# Pairing strands with a Campylobacter metallophosphoesterase

An exposed β-strand offers backbone hydrogen bonds that water already satisfies. A binder must replace that water in the right register while fitting its side chains among nonpolar and charged neighbors. This was the problem posed by a Campylobacter metallophosphoesterase family protein, possibly represented here by a single domain.

Target sequence: MRILRATNLHYNKSWFKFIKNLESNFDTVCITGDFIDAFDQAGIAPQIAYVSEWLAIFNKSVFVCSGNHDVGLAYEQEWLNDIPNIYADNAVKEISGVKFGCAPYLKPNYAKFAQCDVLLSHVPPAYTKASV

Starting sequence of the 84-residue minibinder: QYEYEEFRAGGNRLFIARRGDDDGAPVYIIQSGDDDEPDDDDAPPFVAIIDLPDDDDDVVYVYAYRPDDGRPRPRPRRRFRFDR

In silico complex, binder last:
């Protein structure tokens, strides 16, 4: 399975365009958070609208999780879960024999993902922190 | 319990982990960010290709599109190999 993986896009439209143009070369798209630029607080709602529309246009399966820029402001992490046709925080889905899990940035329950082959997370899971 | 390998690309961290004492299948963890509670700010975009292994190969390949100036590159420039 060939995965197009992205993170820390921070509302960079050049990277959004680049990723969408590459989509056809991959089986799945996995984006591990920080879609928006939280430092542009007046622009948060337009950014969410843009990213939501961008994510909805993919033809391949899209898995995402929230990062620290995507939560804890005027907007909840569930805005990613409102996007049609993608798998977002707390989702578990099998594609072509590979089971994906999407761990939310806030209060992840890693036991839910114990059977996953691929776990998307913005920060290391608690087990990996304990191993550091 | 997980054992993991960290690789770094342009201020981004990718951890690929598997269960260290394994009665089951390996787990691949795709993640980013840092281990500091305050975000470093402005970690650049990180885009990569991850090739998951076939049945008879334990190797995960990672190819990164590195931004030199925050702009995407049309082709991956680096190849990293992780044993499963």
């Amino acid at each position: 399975m060939r995965i197009l993986r992205a993170t820390n896009l921070h509302y960079n439209k050049s990277w959004f365009k680049f990723i969408k143009n590459l989509e056809s070369n991959f089986d799945t798209v996995c984006i591990t958070g920080d879609f928006i630029d939280a430092f542009d607080q007046a622009g948060i709602a337009p950014q969410i609208a843009y990213v939501s529309e961008w994510l909805a246009i993919f033809n391949k399966s899209v898995f995402v999780c929230s990062g620290n820029h995507d939560v804890g402001l005027a907007y909840e992490q569930e805005w990613l879960n409102d996007i049609p046709n993608i798998y977002a925080d707390n989702a578990v889905k099998e594609i072509s024999g590979v089971k994906f899990g999407c761990a939310p940035y806030l209060k992840p329950n890693y036991a839910k993902f114990a059977q996953c082959d691929v776990l998307l997370s913005h920060v290391p899971p608690a087990y990996t922190k304990a191993s550091v | 319990q997980y054992e993991y390998e960290e690789f770094r690309a342009g201020g981004n961290r990718l951890f690929i982990a598997r269960r260290g004492d394994d009665d089951g299948a390996p787990v691949y963890i795709i993640q980013s960010g840092d281990d500091d509670e305050p975000d470093d700010d402005d970690a650049p975009p990180f885009v990569a290709i991850i090739d998951l292994p076939d049945d008879d190969d334990d190797v995960v390949y990672v190819y990164a599109y590195r931004p030199d100036d925050g702009r995407p590159r049309p082709r991956p420039r680096r190849r990293f190999r992780f044993d499963r």

The structures were modeled, not measured, so every effect on binding is a prediction. Each mutant was made from, and compared with, the best design so far. Replaced residues always belong to the binder, and the partners they touch belong to the target.

## Tyr4 to Thr, Ala25 to Gly, Val27 to Arg

Tyr4, in the first strand, lay against target Thr128 and Val132. In a loop, Ala25 had no steady partner and Val27 grazed Cys116 and Asp117.

The mutant was predicted to bind better and was carried forward. Arg27 paired its backbone with target Asp117, Gly25 brushed Ala114 and Cys116, and Thr4 made no steady contact. Extended strand pairing may have outweighed the lost aromatic packing.

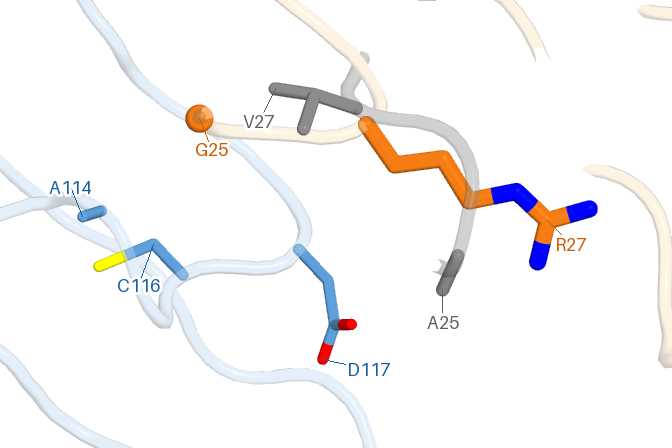
Val27 to Arg and Ala25 to Gly near target Ala114, Cys116 and Asp117, with old side chains gray, new ones orange and target residues blue. Dashes in these pictures mark polar contacts in a single prediction; some don't hold up in repeat predictions, and the text doesn't count them.

## Pro45 to Ala, Arg66 to Phe

Loop residue Pro45 rested on target Leu9 and Trp15, while Arg66, in the fifth strand, only skimmed Trp15.

Predicted affinity was essentially unchanged, and the replacements were not kept. Alanine preserved both of proline's contacts, and Phe66 found no steady partner. A small nonpolar group at 45 apparently sufficed.

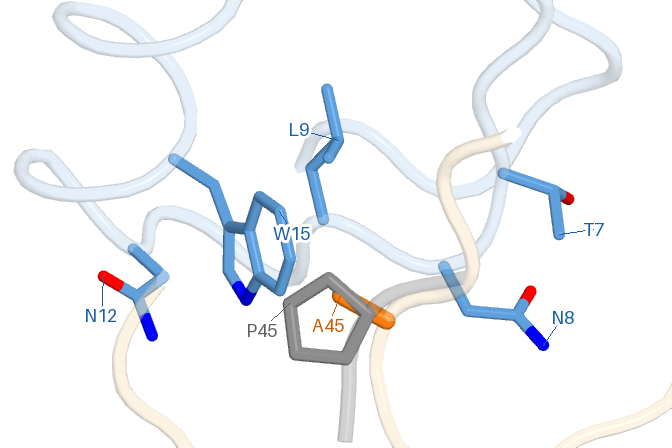
Pro45 to Ala beside target Leu9, Asn12 and Trp15.

## Pro26 to Glu, Pro44 to Glu, Tyr65 to Asn

Pro26 sat on target Leu119, and Pro44, in another loop, had no regular partner. Tyr65, in the fifth strand, covered Phe18 and Leu22.

These replacements were predicted to destabilize the complex greatly and were dropped. No reliable binding geometry emerged. Polar groups probably suited the nonpolar partners poorly, though losing two prolines could also have loosened the loops.

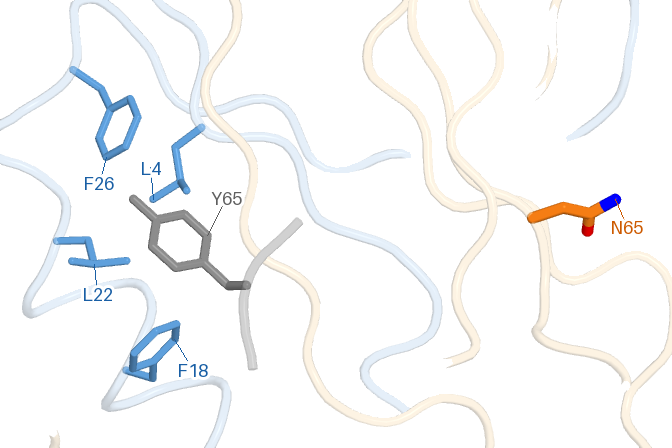
Tyr65 to Asn, laid onto the earlier design's pose, near target Leu4, Phe18, Leu22 and Phe26.

## Gln31 to Thr, Ser32 to Asn, Ala48 to Thr

Gln31, in the third strand, touched target Arg5, Ser121 and Pro124. Next to it, Ser32 hydrogen-bonded to Arg5, Thr7, Thr32 and His122. Ala48, in the fourth strand, paired with Arg5's backbone.

The combination was expected to enhance affinity and became the best design so far. Thr31 added packing on target Val123. Asn32 kept the polar network but shifted its backbone pairing from Ser121 to His122, and Thr48 held its pairing. Threonine's preference for strands and a snugger polar fit may both have contributed.

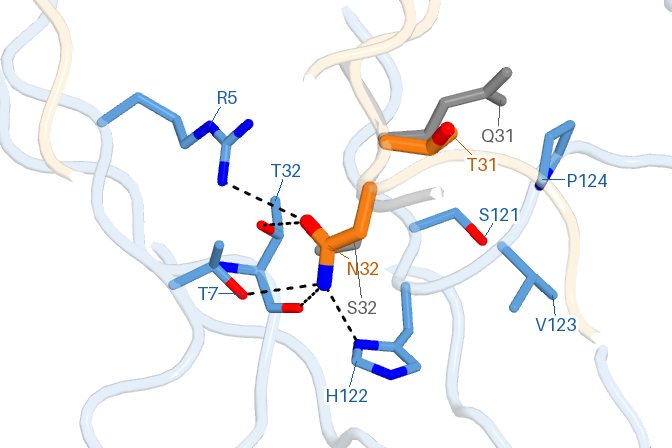
Ser32 to Asn and Gln31 to Thr among target Arg5, Thr7, Thr32 and Ser121 through Pro124.

## Ile30 to Ser, Asn32 to His, Asp39 to Thr, Val47 to His

Ile30 paired with target Leu119 and Ser121 while packing on Val118 and Leu120. Asn32 held its polar network, Asp39 lay near the like-charged target Asp34, and Val47, in the fourth strand, contacted Ala6, Trp15 and Ile19.

Binding was predicted to be far worse, and the mutant was discarded. The model could not place it confidently. Making both nonpolar strand positions polar was a plausible cause, as was crowding by His32.

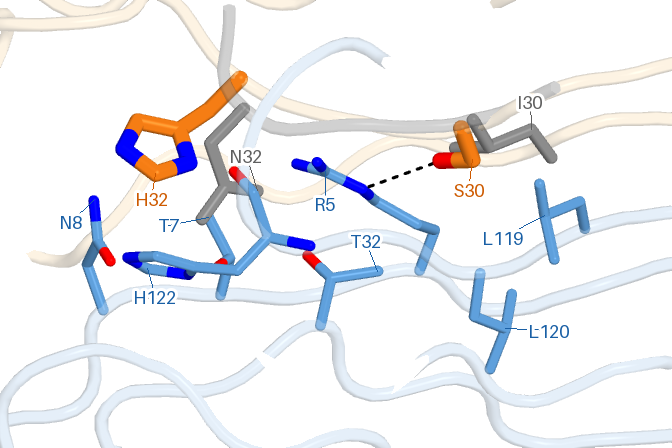
Asn32 to His and Ile30 to Ser near target Arg5, Thr7, Thr32, Leu120 and His122.

## Tyr2 to Gln, Ile29 to Thr, Ile30 to Ala, Asp39 to Glu

Tyr2 leaned on target Tyr127 and Thr128, and Ile29 on Leu119, Pro125 and Tyr127. Ile30 met Val118 and Leu120, while Asp39 neighbored target Asp34.

A large reduction in affinity was expected, so none was retained. The complex had no dependable arrangement. Trimming adjacent isoleucines probably removed the nonpolar surface that supported the third strand's pairing.

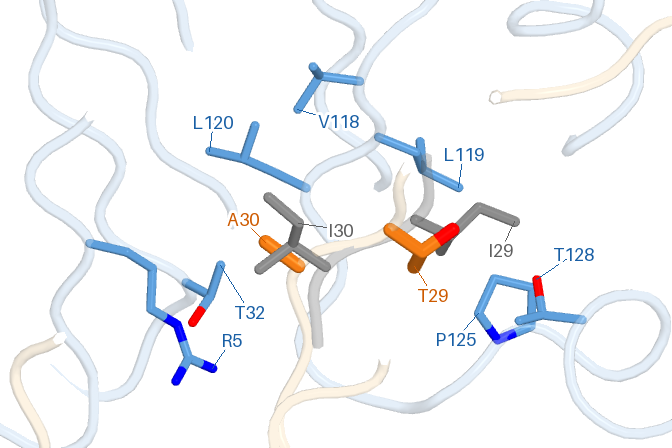
Ile30 to Ala and Ile29 to Thr near target Val118, Leu119, Leu120 and Pro125.

## Ala17 to Ser, Tyr63 to Arg

Ala17, in the second strand, touched target Thr128. Tyr63, in the fifth, had no lasting partner.

This pair was predicted to stabilize the complex and was adopted. Ser17 still touched Thr128 and Arg63 stayed free, so their own contacts did not explain the gain. Elsewhere, binder Thr4, Asn32 and Thr48 gained hydrogen bonds to the backbones of target Thr128, His122 and Arg5, respectively, suggesting a subtle reseating.

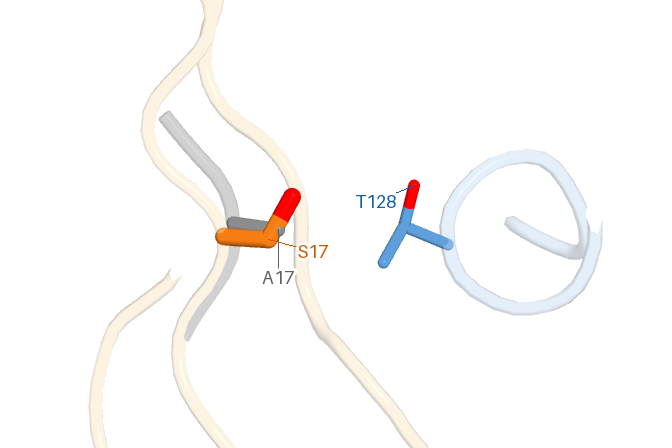
Ala17 to Ser beside target Thr128.

## Ile29 to Val, Asp34 to Phe, Ala43 to Leu, Pro67 to Ile

Ile29 contacted target Leu119, Pro125 and Tyr127. The binder's loop residue Asp34 touched Val123 and formed a salt bridge with Lys129. Ala43 grazed Asn8 and His10, and Pro67, in the fifth strand, grazed Trp15.

Predicted binding improved, making this the best design so far. Val29 exchanged Tyr127 for Thr128, Phe34 packed on Pro124 and Lys129, and Ile67 settled on Trp15 and Phe18. Leu43 remained peripheral. Added nonpolar burial may have more than repaid the lost salt bridge.

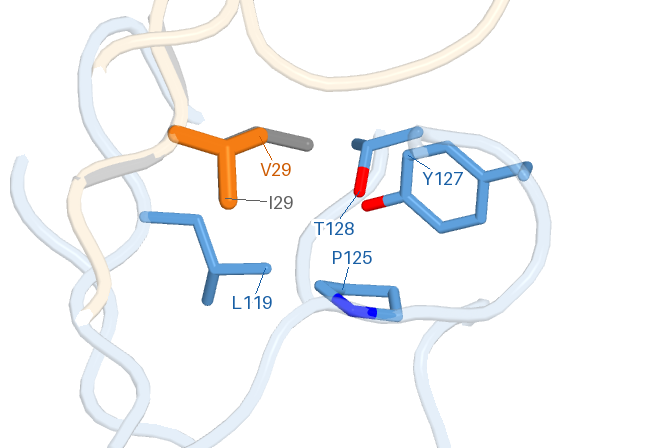
Ile29 to Val with target Leu119, Pro125, Tyr127 and Thr128.

## Val29 to Met, Val47 to Leu, Ile67 to Arg

Val29 nestled against target Leu119, Pro125 and Thr128. Val47 met Ala6, Trp15 and Ile19, and Ile67 met Trp15 and Phe18.

The mutant was predicted to bind worse and was set aside. Met29 additionally reached Tyr127, Leu47 reached Phe18, and Arg67 kept the aromatic partners. However, binder Thr4 and Ser17 lost hold of Thr128, and Tyr65 left Trp15. The longer side chains may have displaced their neighbors.

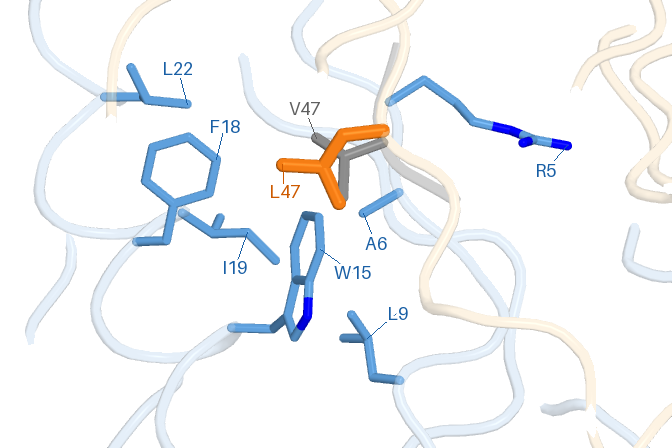
Val47 to Leu among target Ala6, Trp15, Phe18 and Ile19.

## Val29 to Met, Asp40 to Glu, Ile49 to Val

Val29 lay on target Leu119, Pro125 and Thr128, and loop residue Asp40 near target Asp34. Ile49, in the fourth strand, packed on Arg2 and Phe26.

The replacements were expected to reduce affinity and were not kept. Met29 and Val49 retained their partners, while Glu40 brushed Asn8. Binder Thr4 and Ser17 again lost Thr128, hinting that methionine disturbed this corner.

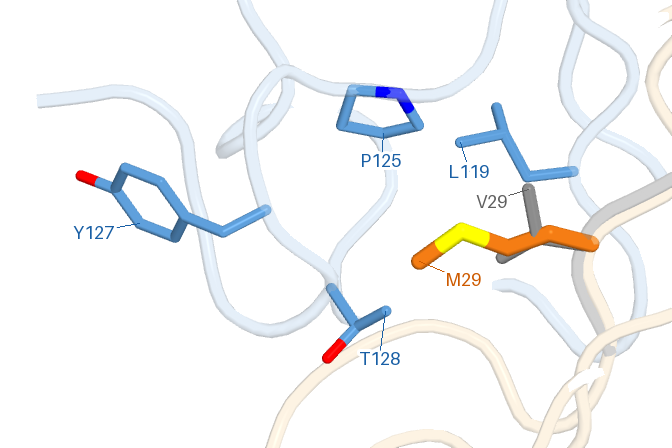
Val29 to Met beside target Leu119, Pro125, Tyr127 and Thr128.

## Val29 to Met, Asp40 to Glu, Pro72 to Arg

Val29 and Asp40 had the same surroundings as before. Pro72, in the sixth strand, rested on target Trp15 and Phe18.

Here the predicted destabilization was large, and the mutant was rejected. Met29 kept its partners, and Glu40 hydrogen-bonded to Asn8 while remaining near target Asp34. Arg72 made no steady contact. Uncovering the aromatic pair probably deepened the loss relative to the preceding mutant.

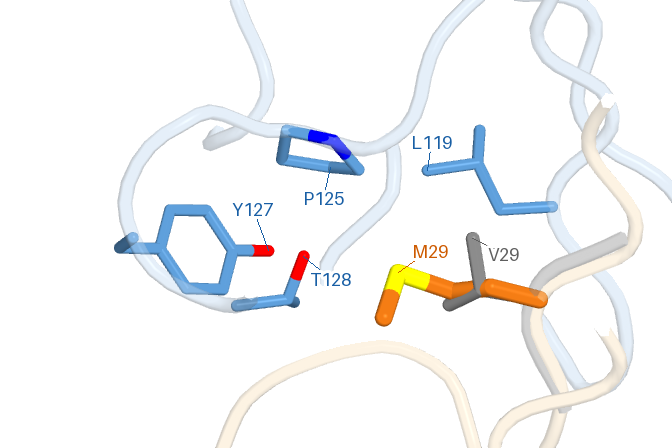
Val29 to Met against target Leu119, Pro125, Tyr127 and Thr128.

## Ile30 to Lys, Val47 to His

Ile30 packed on target Val118 and Leu120, and Val47 on Ala6, Trp15 and Ile19.

This mutant was predicted to bind far worse and went no further. No trustworthy pose was found. Burying lysine or histidine among nonpolar groups would cost hydration with little return, although their separate effects could not be distinguished.

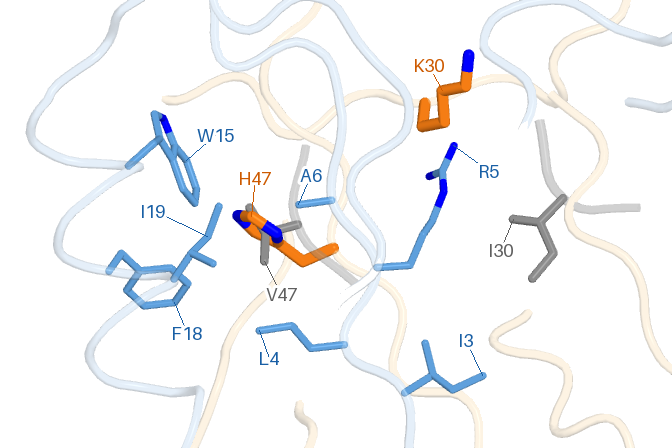
Val47 to His and Ile30 to Lys near target Ile3, Ala6, Trp15 and Ile19.

## Pro26 to Ala, Tyr28 to Lys, Leu52 to Phe

Pro26 contacted target Cys116 and Leu119. Tyr28, in the third strand, paired with Asp117 and Leu119. Leu52, in the fourth, paired with Met1 and packed on Ile3.

Affinity was expected to fall sharply, so the set was dropped. Lys28 and Phe52 preserved their pairing, and Phe52 reached Val118, but Ala26 made only glancing contacts. Binder Arg27 traded its backbone pairing with Asp117 for a salt bridge, suggesting that the strand's entrance had frayed.

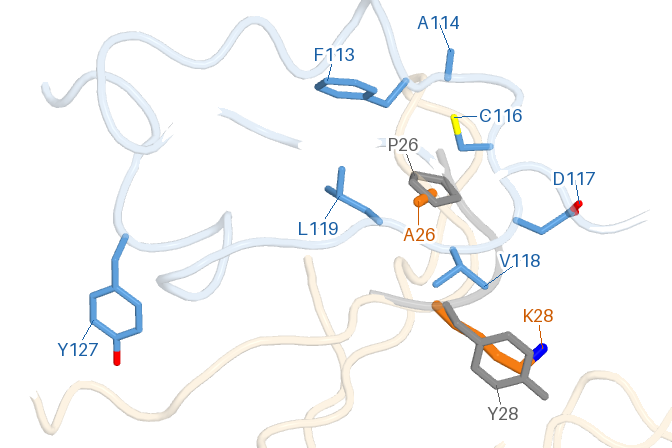
Pro26 to Ala and Tyr28 to Lys near target Phe113, Cys116, Asp117 and Leu119.

## Val29 to Lys, Asn32 to Asp, Leu43 to Val

Val29 touched target Leu119, Pro125 and Thr128. Asn32 bonded to Arg5, Thr7, Thr32 and His122, while Leu43 skimmed Asn8 and His10.

The mutant was predicted to bind about equally well and was not adopted. Lys29 stayed on Leu119 and hydrogen-bonded to Thr128, Asp32 formed a salt bridge with Arg5, and Val43 remained marginal. These polar gains may have offset binder Tyr2's lost packing on Tyr127 and Thr128.

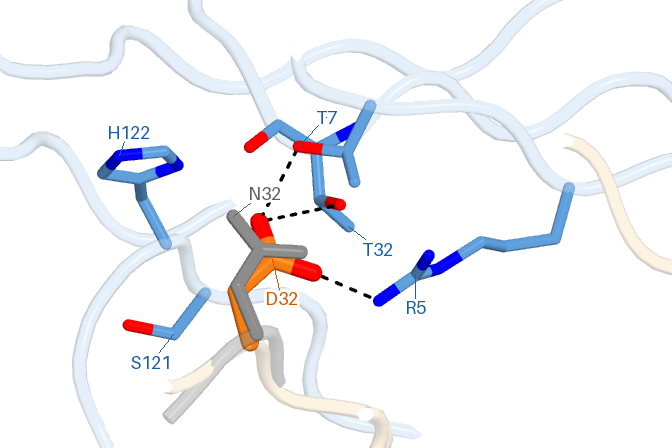
Asn32 to Asp among target Arg5, Thr7, Thr32, Ser121 and His122.

## Gly25 to Glu, Asp41 to Asn, Phe46 to Ala

Gly25 brushed target Ala114 and Cys116. Loop residue Asp41 touched Phe39 and hydrogen-bonded to His69. Phe46, in the fourth strand, both paired with and packed on Thr7.

Weaker binding was predicted, and the best design so far stood. Glu25 stayed peripheral, Asn41 lost His69, and Ala46 kept only the backbone pairing. Either lost interaction could have been responsible.

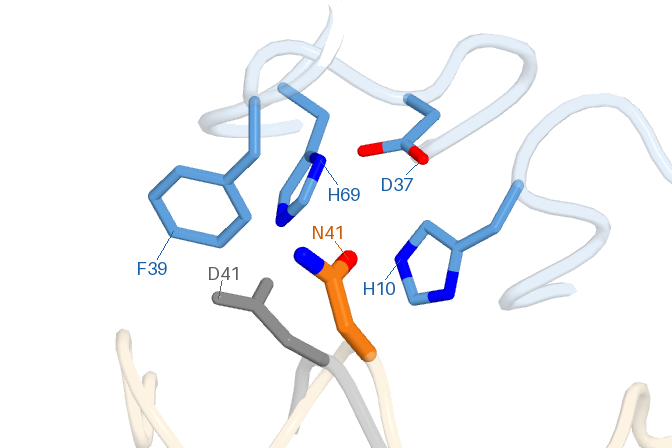
Asp41 to Asn near target His10, Asp37, Phe39 and His69.

## Thr48 to Ala, Pro72 to Met

Thr48 paired with target Arg5 and made a further hydrogen bond to its backbone. Pro72 lay on Trp15 and Phe18.

Predicted stability hardly moved, and the pair was not retained. Ala48 kept the strand pairing without the extra bond. Met72 covered both rings and reached Ser14, suggesting that nonpolar contact mattered more here than proline's shape.

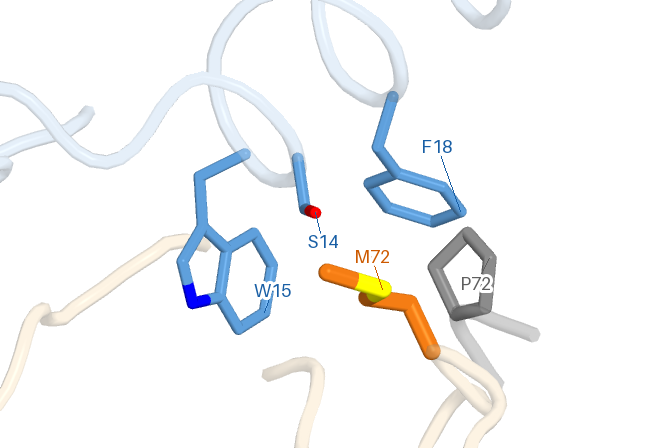
Pro72 to Met beside target Ser14, Trp15 and Phe18.

## Tyr28 to Ile, Asp40 to Pro, Phe46 to Tyr

Tyr28 paired with target Asp117 and Leu119, Asp40 sat near target Asp34, and Phe46 engaged Thr7.

The changes were predicted to destabilize the complex severely and were discarded. Ile28 maintained the pairing, but Pro40 and Tyr46 had no steady partners, and binder Asp41 lost its bond to His69. Proline may have reshaped the loop, or tyrosine's hydroxyl may have fitted poorly.

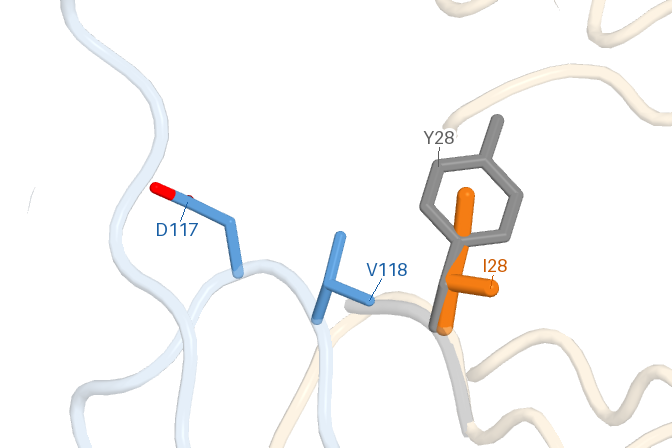
Tyr28 to Ile beside target Asp117 and Val118.

## Leu14 to Tyr, Gly33 to Ile, Asp41 to His, Pro45 to Met

Leu14, in the second strand, grazed target Arg5, and loop residue Gly33 grazed His122 through Pro124. Asp41 held Phe39 and His69, while Pro45 touched Leu9, Asn12 and Trp15.

Much worse binding was predicted, and the mutant was abandoned. Tyr14 packed on Arg5 and Thr7, Ile33 on Pro124 and Val132, and Met45 reached Ile19, but His41 moved to His10. Binder Thr31, Asn32 and Phe34 all lost packing, consistent with crowding by the bulkier residues.

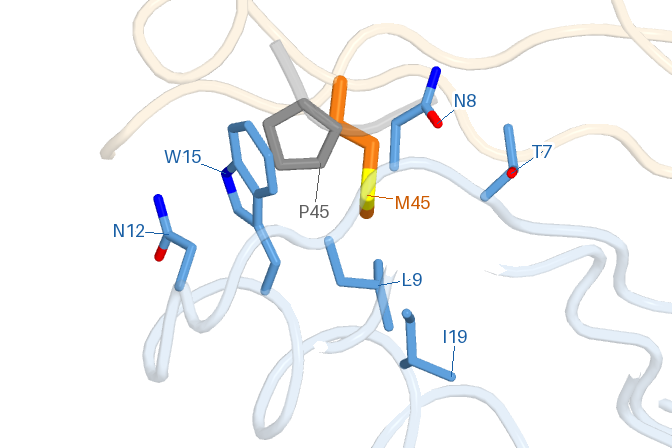
Pro45 to Met among target Leu9, Asn12, Trp15 and Ile19.

## Thr31 to Gln, Val47 to Ile, Gly70 to Asp

Thr31 bonded through its backbone to target Arg5 and packed on Ser121, Val123 and Pro124. Val47 met Ala6, Trp15 and Ile19, and loop residue Gly70 skimmed Phe18.

This set was expected to reduce affinity and was not kept. Gln31 lost Arg5 and Val123, Ile47 exchanged Ala6 for Phe18, and Asp70 had no steady partner. The smaller residues probably seated the strands better.

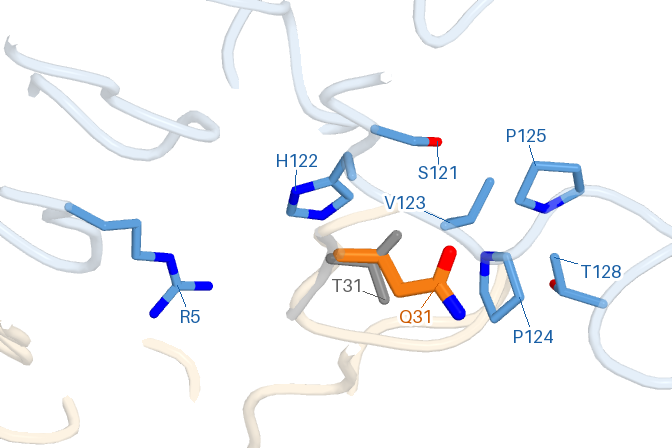
Thr31 to Gln near target Arg5, Ser121, Val123 and Pro124.

## What the target asks of a binder

The best design overall was the mutant that introduced Val29, Phe34, Leu43 and Ile67, on top of the replacements adopted earlier. It was predicted to bind far better than the start, with a confidently modeled interface.

Final sequence: QYETEEFRAGGNRLFISRRGDDDGGPRYVITNGFDDEPDDDDLPPFVTIIDLPDDDDDVVYVRAYRIDDGRPRPRPRRRFRFDR

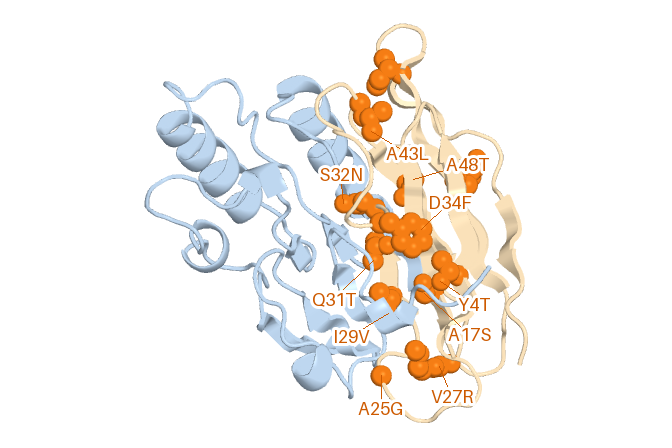
The final complex, with the target pale blue, the binder pale orange and side chains that differ from the start as orange spheres.

The predictions favored backbone pairing along two stretches: binder residues 27 to 32 with target Asp117 to His122, and binder residues 46 to 52 with target Met1 to Thr7. They favored supporting these with compact, branched side chains at binder Val29, Ile30, Thr31 and Val47, alongside Pro26 and Phe46. Lysine was tolerated at 29 in a mutant where it found hydrogen bonds.

The target's Trp15, Phe18 and Leu22 were best covered by the largely nonpolar binder Tyr65, Ile67 and Pro72, with methionine an apparent alternative at 72. Polar groups suited specific places: asparagine or aspartate at binder position 32, facing target Arg5, Thr7, Thr32 and His122, and aspartate at 41, facing His69.

Because replacements came in groups, individual roles remained inferences. The predictions argued against shrinking or charging binder Ile30, placing histidine at 47, methionine at 29 or arginine at 72, and adding bulk that gained contacts at its neighbors' expense.